Client: Which surface of the target does the binder cover?

Consultant: It covers loops and a neighbouring helix on bacterial 2,3,4,5-tetrahydropyridine-2,6-dicarboxylate N-acetyltransferase, where nonpolar side chains lie among serines and arginines.

Client: The target sequence is: MPLYALGDAEPDIHPTAYVHPDAVVIGNVTLGPESTVWPTAVLRGDDGRIEVGARTSIQDGSIIHTTLREPTIIGDEVTVGHNVHIEASTIGNRALISSGSVVLNGSRIGEGAVVAAGAVVSPNAEVPAHRMALGVPARVREGYEVPADRWRHSVESYVDRGHRFRAQLRKLEG

The starting minibinder, 73 residues long, is: SDYSDEVLAAALAERYPDIIRQHFGDSDELARRANIEKVEDGDEVIVIVEYYNGDAYTVILFVVPRAEVERHQ

Modelled complex:
Amino acid sequence: MPLYALGDAEPDIHPTAYVHPDAVVIGNVTLGPESTVWPTAVLRGDDGRIEVGARTSIQDGSIIHTTLREPTIIGDEVTVGHNVHIEASTIGNRALISSGSVVLNGSRIGEGAVVAAGAVVSPNAEVPAHRMALGVPARVREGYEVPADRWRHSVESYVDRGHRFRAQLRKLEG
Amino acid sequence: SDYSDEVLAAALAERYPDIIRQHFGDSDELARRANIEKVEDGDEVIVIVEYYNGDAYTVILFVVPRAEVERHQ
Repeated sequence: MPLYALGDAEPDIHPTAYVHPDAVVIGNVTLGPESTVWPTAVLRGDDGRIEVGARTSIQDGSIIHTTLREPTIIGDEVTVGHNVHIEASTIGNRALISSGSVVLNGSRIGEGAVVAAGAVVSPNAEVPAHRMALGVPARVREGYEVPADRWRHSVESYVDRGHRFRAQLRKLEG
Repeated sequence: SDYSDEVLAAALAERYPDIIRQHFGDSDELARRANIEKVEDGDEVIVIVEYYNGDAYTVILFVVPRAEVERHQ
């Protein structure tokens, strides 16, 4: 089982959430309805809490950690792409945290905002709702405003794949 | 500007080689497999890449300097 208690802290996993057998979930972690955690992802709630909202995907290779001073709060219908690092930050509903990006301590990513692929969001930075941040260190750009529900199809597909994996995934002997 | 998928994919593979290798292998596979949407904004091009990774519909948003895209045209 990829779920670990640390002392009295144990993961609180909604019955409809999916955690892949090759993921790792430790301690004070809450996963909301139909949230999904994919192979090699790590959620480590060893000194602080991690909350993941409904229908949010934590995709392959992503590392979610927290601190005593600040929790990690990931909202509903968020896409956390492949190989993302999130540390002690707040991520608003329907945000996209693109592949290869890093979100550092105390950052606040607004509802529907985007962190572009490969970006590094500095500690305590703010990305306003429906805006995007890009680069290293990340900056918030003007001009393009992210449409409401732009990522809905991807969100729905990951929810559906979680249901399929729960029903059909089997480990081959070896 | 009217950049082809191949031009956009090549620019992405040059700027984000590890990410493109991870998701697609190379720029030809990116151009073949993905839906590529661009939004030009000043000196930058926003490139939204969406593709079926199995049954999952994976989305990645890149930003690339226009000059780098132009180099592949």

Consultant: All structures and outcomes here are computed, not measured, and real binding may differ. Each round makes one replacement in the template, the best binder so far, and is judged against it.

Client: Does predicted binding survive Phe62Trp intact?

Consultant: No, it weakens sharply. Phe62, on the binder's third strand, rests against target Ala117. With tryptophan the binder has no reliable placement, so the larger ring may not fit.

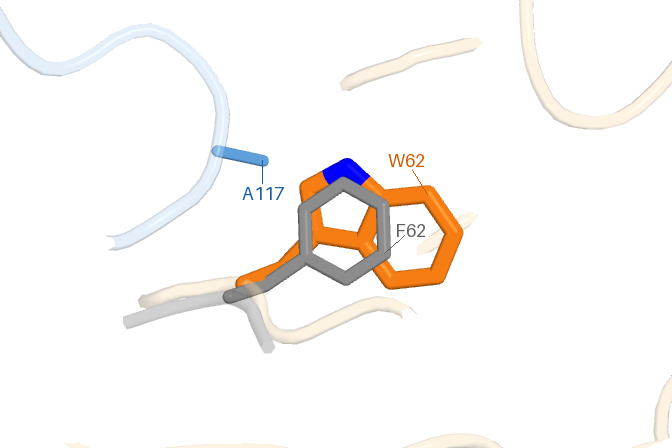
Phe62Trp is shown beside target Ala117, with the old side chain gray, the new one orange and the target's residues blue. Only one of the repeated predictions is pictured each time, with dashes for its possible hydrogen bonds; the description keeps to bonds found in a majority of the models.

Client: Does Glu44His show enhanced affinity over the template?

Consultant: No, predicted affinity is greatly diminished. Glu44, on the second strand, forms salt bridges with target Arg139 and Arg141. Histidine lacks the negative charge, which may contribute, but this variant's placement is uncertain.

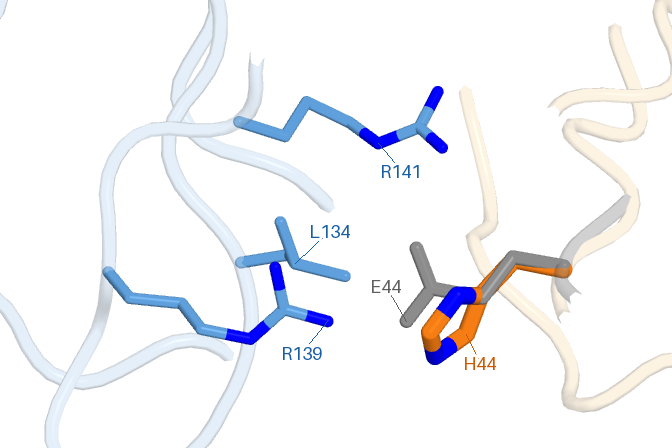
Glu44His is laid onto the earlier design's pose, near target Leu134, Arg139 and Arg141.

Client: Which way does affinity move with Gly54Trp?

Consultant: Steeply downward, in the prediction. This loop glycine only grazes target Arg161, and tryptophan finds no lasting partner. Binder Tyr57 and Val59 also lose contacts with target Ser154, suggesting that the bulk distorts the loop.

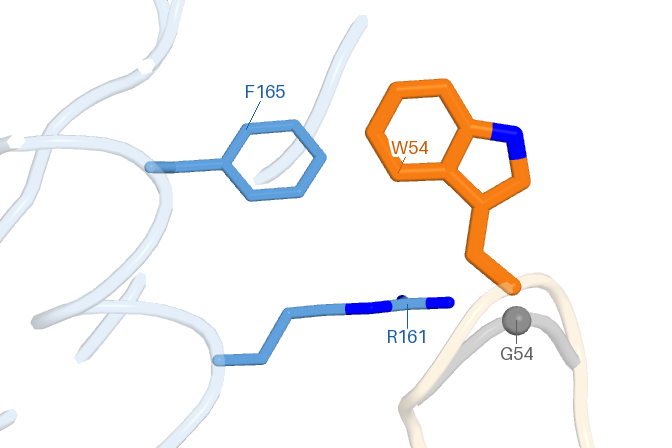
Gly54Trp is shown with target Arg161 and Phe165.

Client: Is His23Ala likely to strengthen binding?

Consultant: No, it is expected to weaken it greatly. His23, on the second helix, lies against target His82 and Ser99 and hydrogen-bonds to that serine. Alanine, short and nonpolar, keeps none of this.

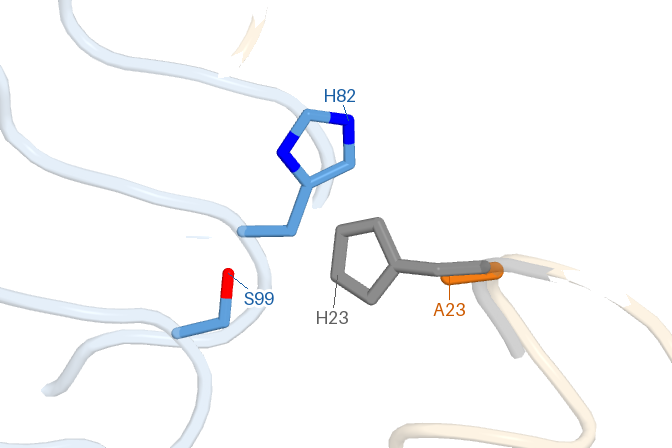
His23Ala is shown with target His82 and Ser99.

Client: Can Glu50Trp be regarded as beneficial?

Consultant: No, it is predicted to be highly detrimental. Glu50, in a binder loop, forms a salt bridge with target Arg150. Bulky, neutral tryptophan cannot supply that pairing, and no dependable binding arrangement emerges.

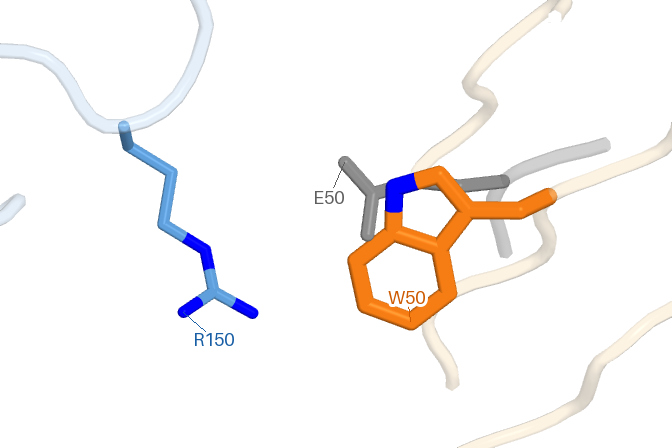
Glu50Trp is shown with target Arg150.

Client: Does binding hold up under Glu50Asp?

Consultant: No, modelled binding is far weaker. Aspartate keeps the charge but loses the bridge to target Arg150, so glutamate's extra reach seems to matter. Binder Val39 also parts from target Tyr144, and binder Tyr57 from target Ser154.

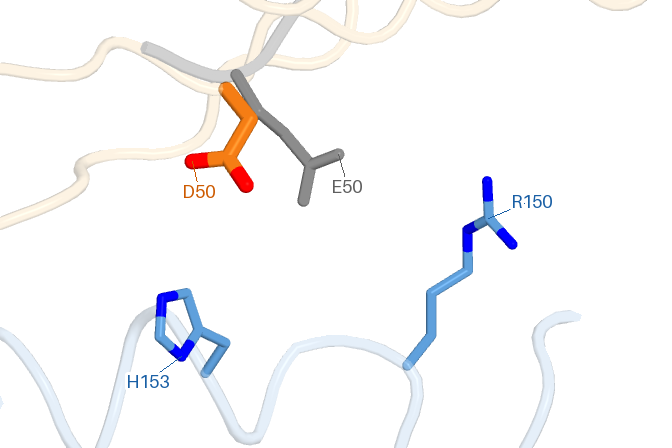
Glu50Asp is shown with target Arg150 and His153.

Client: Does Ala56Tyr enhance affinity?

Consultant: No, computed affinity is much diminished. The loop alanine nestles against target Tyr158 and Arg161, whereas tyrosine only brushes them and Asp60. Binder Tyr57 shifts a backbone hydrogen bond from target Ser154 to Tyr158, and binder Thr58 loses its own bond to that tyrosine. The ring probably displaces the loop.

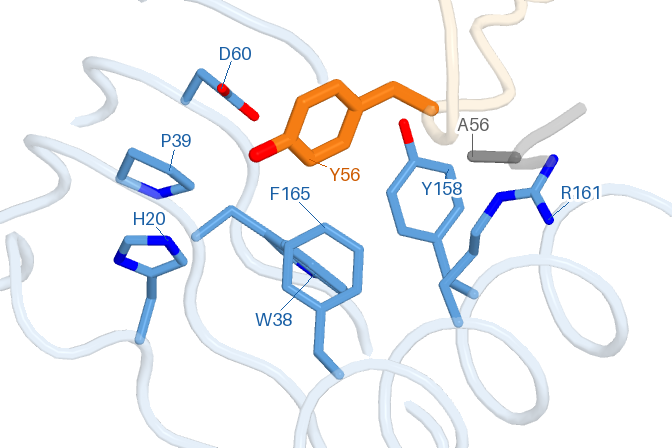
Ala56Tyr is shown with target residues including Asp60, Tyr158 and Arg161.

Client: Where does affinity go with Gln22Asn?

Consultant: Downward, as modelled. Gln22, on the second helix, hydrogen-bonds to target Asn83. Asparagine carries the same amide on a shorter arm and hardly reaches it.

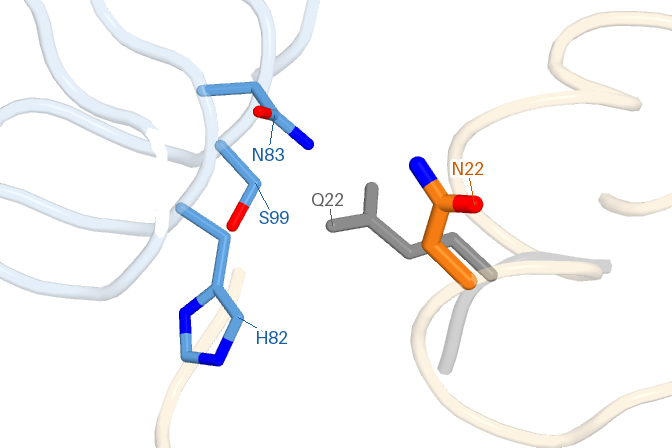
Gln22Asn is shown with target His82, Asn83 and Ser99.

Client: Is Glu44Ser likely to tighten binding?

Consultant: No, the prediction is weaker binding. Small, neutral serine gives up the salt bridges to target Arg139 and Arg141 and merely skims the latter, again suggesting that charge matters here.

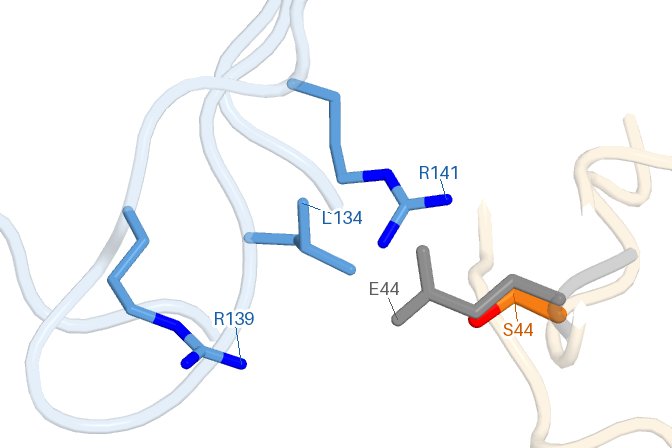
Glu44Ser is shown with target Leu134, Arg139 and Arg141.

Client: Does Val59Pro benefit engagement of the target?

Consultant: Yes, it is predicted to be beneficial, and it enters the template. Proline keeps the loop valine's contacts with target Leu96, Trp151 and Ser154 and adds Thr79, although binder Tyr57 stops packing against target Ser154. The ring may fill this site better and stiffen the loop.

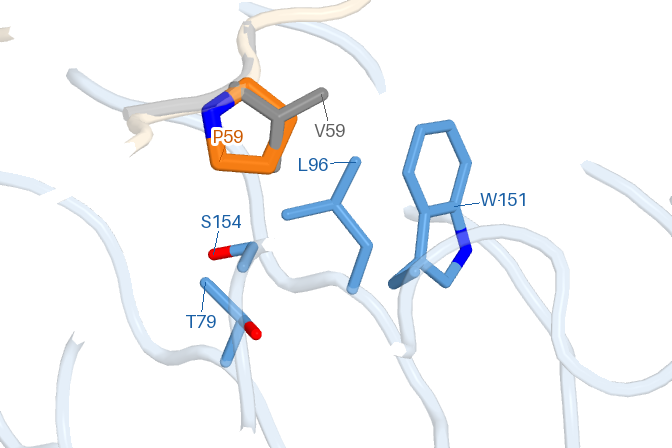
Val59Pro is shown with target Thr79, Leu96, Trp151 and Ser154.

Client: Does binding survive Tyr57Arg intact?

Consultant: Yes, predicted binding is about the same, and the template keeps tyrosine. This loop position hydrogen-bonds to target Ser154 through its backbone, as arginine also does. That may explain the tolerance, despite a like charge near target Arg161.

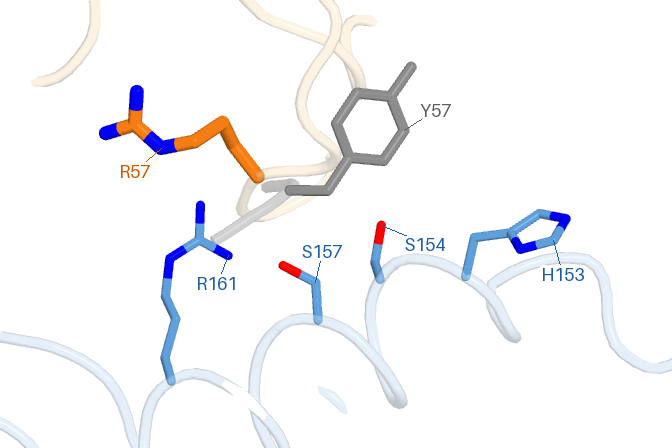
Tyr57Arg is shown with target His153, Ser154, Ser157 and Arg161.

Client: Does Leu61Tyr show higher affinity than the template?

Consultant: No, far lower by prediction. Leu61, on the third strand, sits against target Val114, Ala116 and Met132. Tyrosine keeps the backbone hydrogen bonds to target Ser98 and Ala117 and reaches Leu96, Tyr144 and Trp151, but leaves Ala116. Binder Ile48 also slips off target Trp151, so the larger ring probably crowds this nonpolar patch.

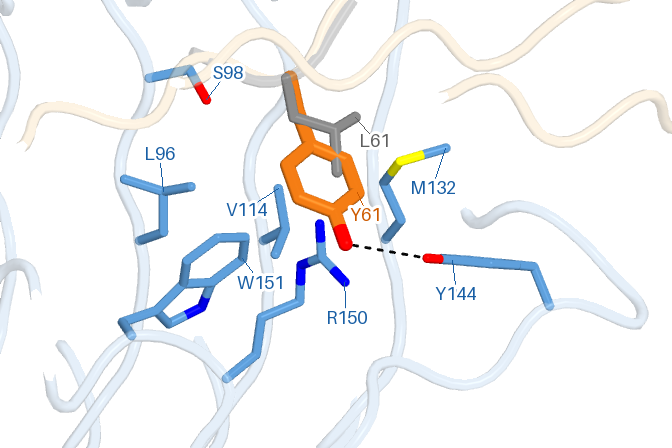
Leu61Tyr is shown with target residues including Leu96, Val114, Met132, Tyr144 and Trp151.

Client: Which direction does affinity take with Glu44Asp?

Consultant: Computed affinity stays roughly put, and the template is unchanged. Aspartate loses target Arg139 but lies against Arg141 and keeps that salt bridge. Set beside histidine and serine, it suggests that charge matters more than length here.

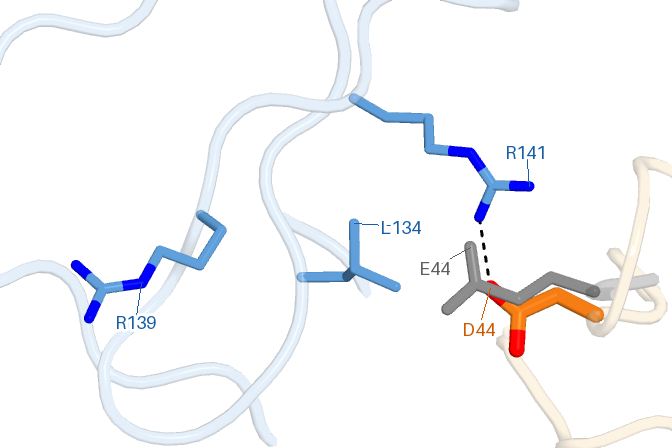
Glu44Asp is shown with target Leu134, Arg139 and Arg141.

Client: Is His23Ala likely to strengthen binding now that the template carries Pro59?

Consultant: No, it is again expected to weaken it. Alanine forfeits the contact with target His82 and the hydrogen bond to Ser99, so histidine stays.

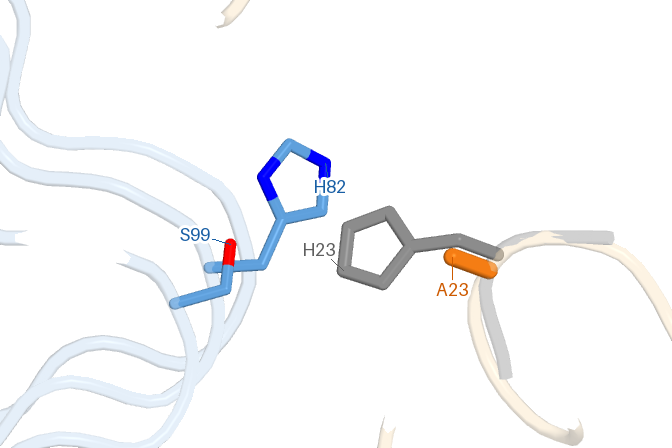
His23Ala is shown with target His82 and Ser99.

Client: Can Glu37Gly be counted as beneficial?

Consultant: No, it is modelled as detrimental. Glu37, on the first strand, forms a salt bridge with target Arg150. Glycine removes it and may also loosen the strand.

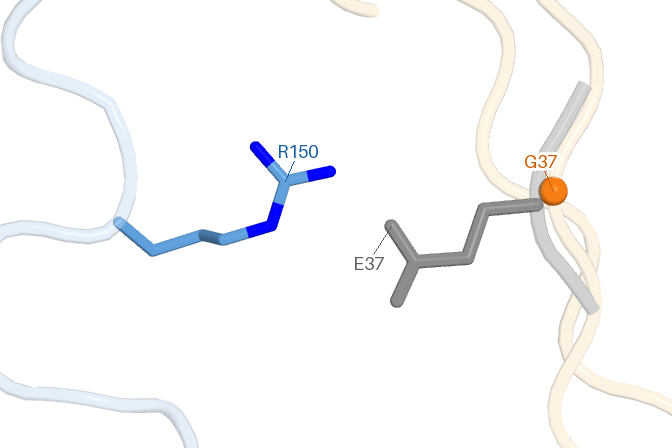
Glu37Gly is shown with target Arg150.

Client: Does binding withstand Tyr16Phe?

Consultant: Yes, and it is predicted to improve, so Phe16 joins the template. With or without the hydroxyl, this loop ring only grazes target Ala117. Binder Asp41 gains a hydrogen bond to the backbone of target Tyr144, while binder Tyr57 loses its bond to target Ser154. These contacts do not clearly explain the gain.

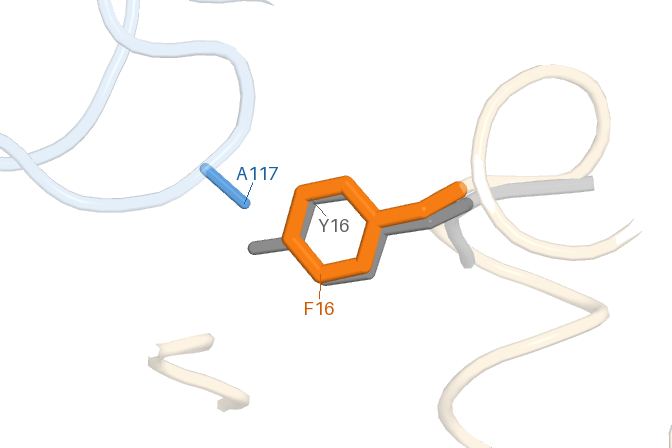
Tyr16Phe is shown with target Ala117.

Client: Does Phe16Leu enhance affinity over that template?

Consultant: No, predicted affinity is greatly diminished. Leucine makes fuller contact with target Ala117, yet binder Asp41 loses its new hydrogen bond. An aromatic ring here may support the binder's own fold.

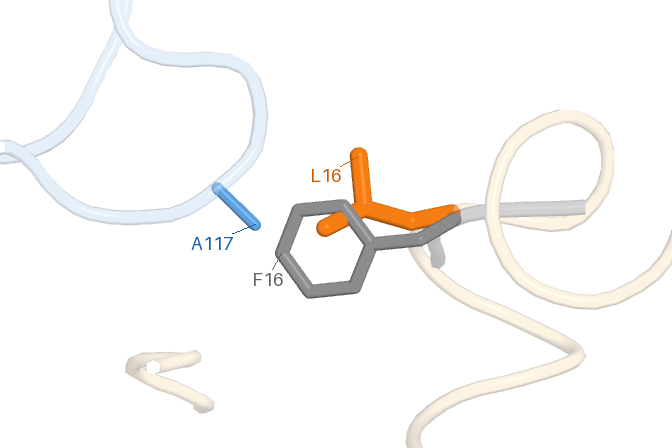
Phe16Leu is shown with target Ala117.

Client: Which design comes out best overall?

Consultant: The one carrying Val59Pro + Tyr16Phe, predicted to bind better than the start, with a confidently modelled interface: SDYSDEVLAAALAERFPDIIRQHFGDSDELARRANIEKVEDGDEVIVIVEYYNGDAYTPILFVVPRAEVERHQ

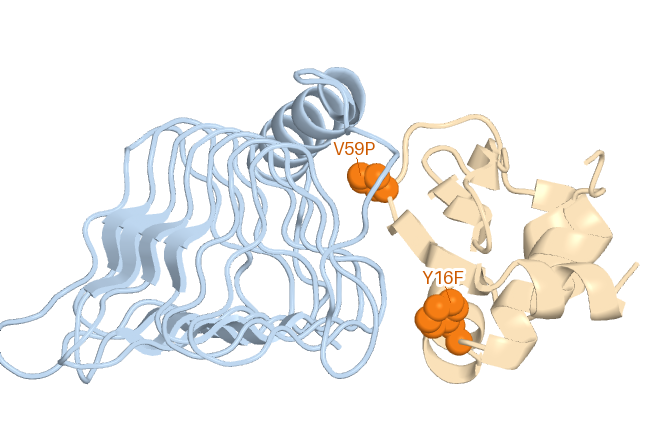
The final complex has the target pale blue, the binder pale orange and the side chains from Val59Pro + Tyr16Phe as orange spheres.

Client: What does this target want from a binder?

Consultant: The predictions favor a closely fitting nonpolar centre: binder Pro59 against target Leu96 and Trp151, Leu61 against target Val114, Ala116 and Met132, and Phe62 against target Ala117. Around it, they favor binder acids facing target arginines: Glu37 and full-length Glu50 for Arg150, and glutamate or aspartate at 44 for Arg141. Binder Gln22 and His23 supply hydrogen bonds to target Asn83 and Ser99, and phenylalanine fares best of the residues tried at binder position 16.

They disfavor bulkier rings at binder positions 54, 56, 61 and 62, removing those acids, and shortening the side chains at 22, 23 and 50.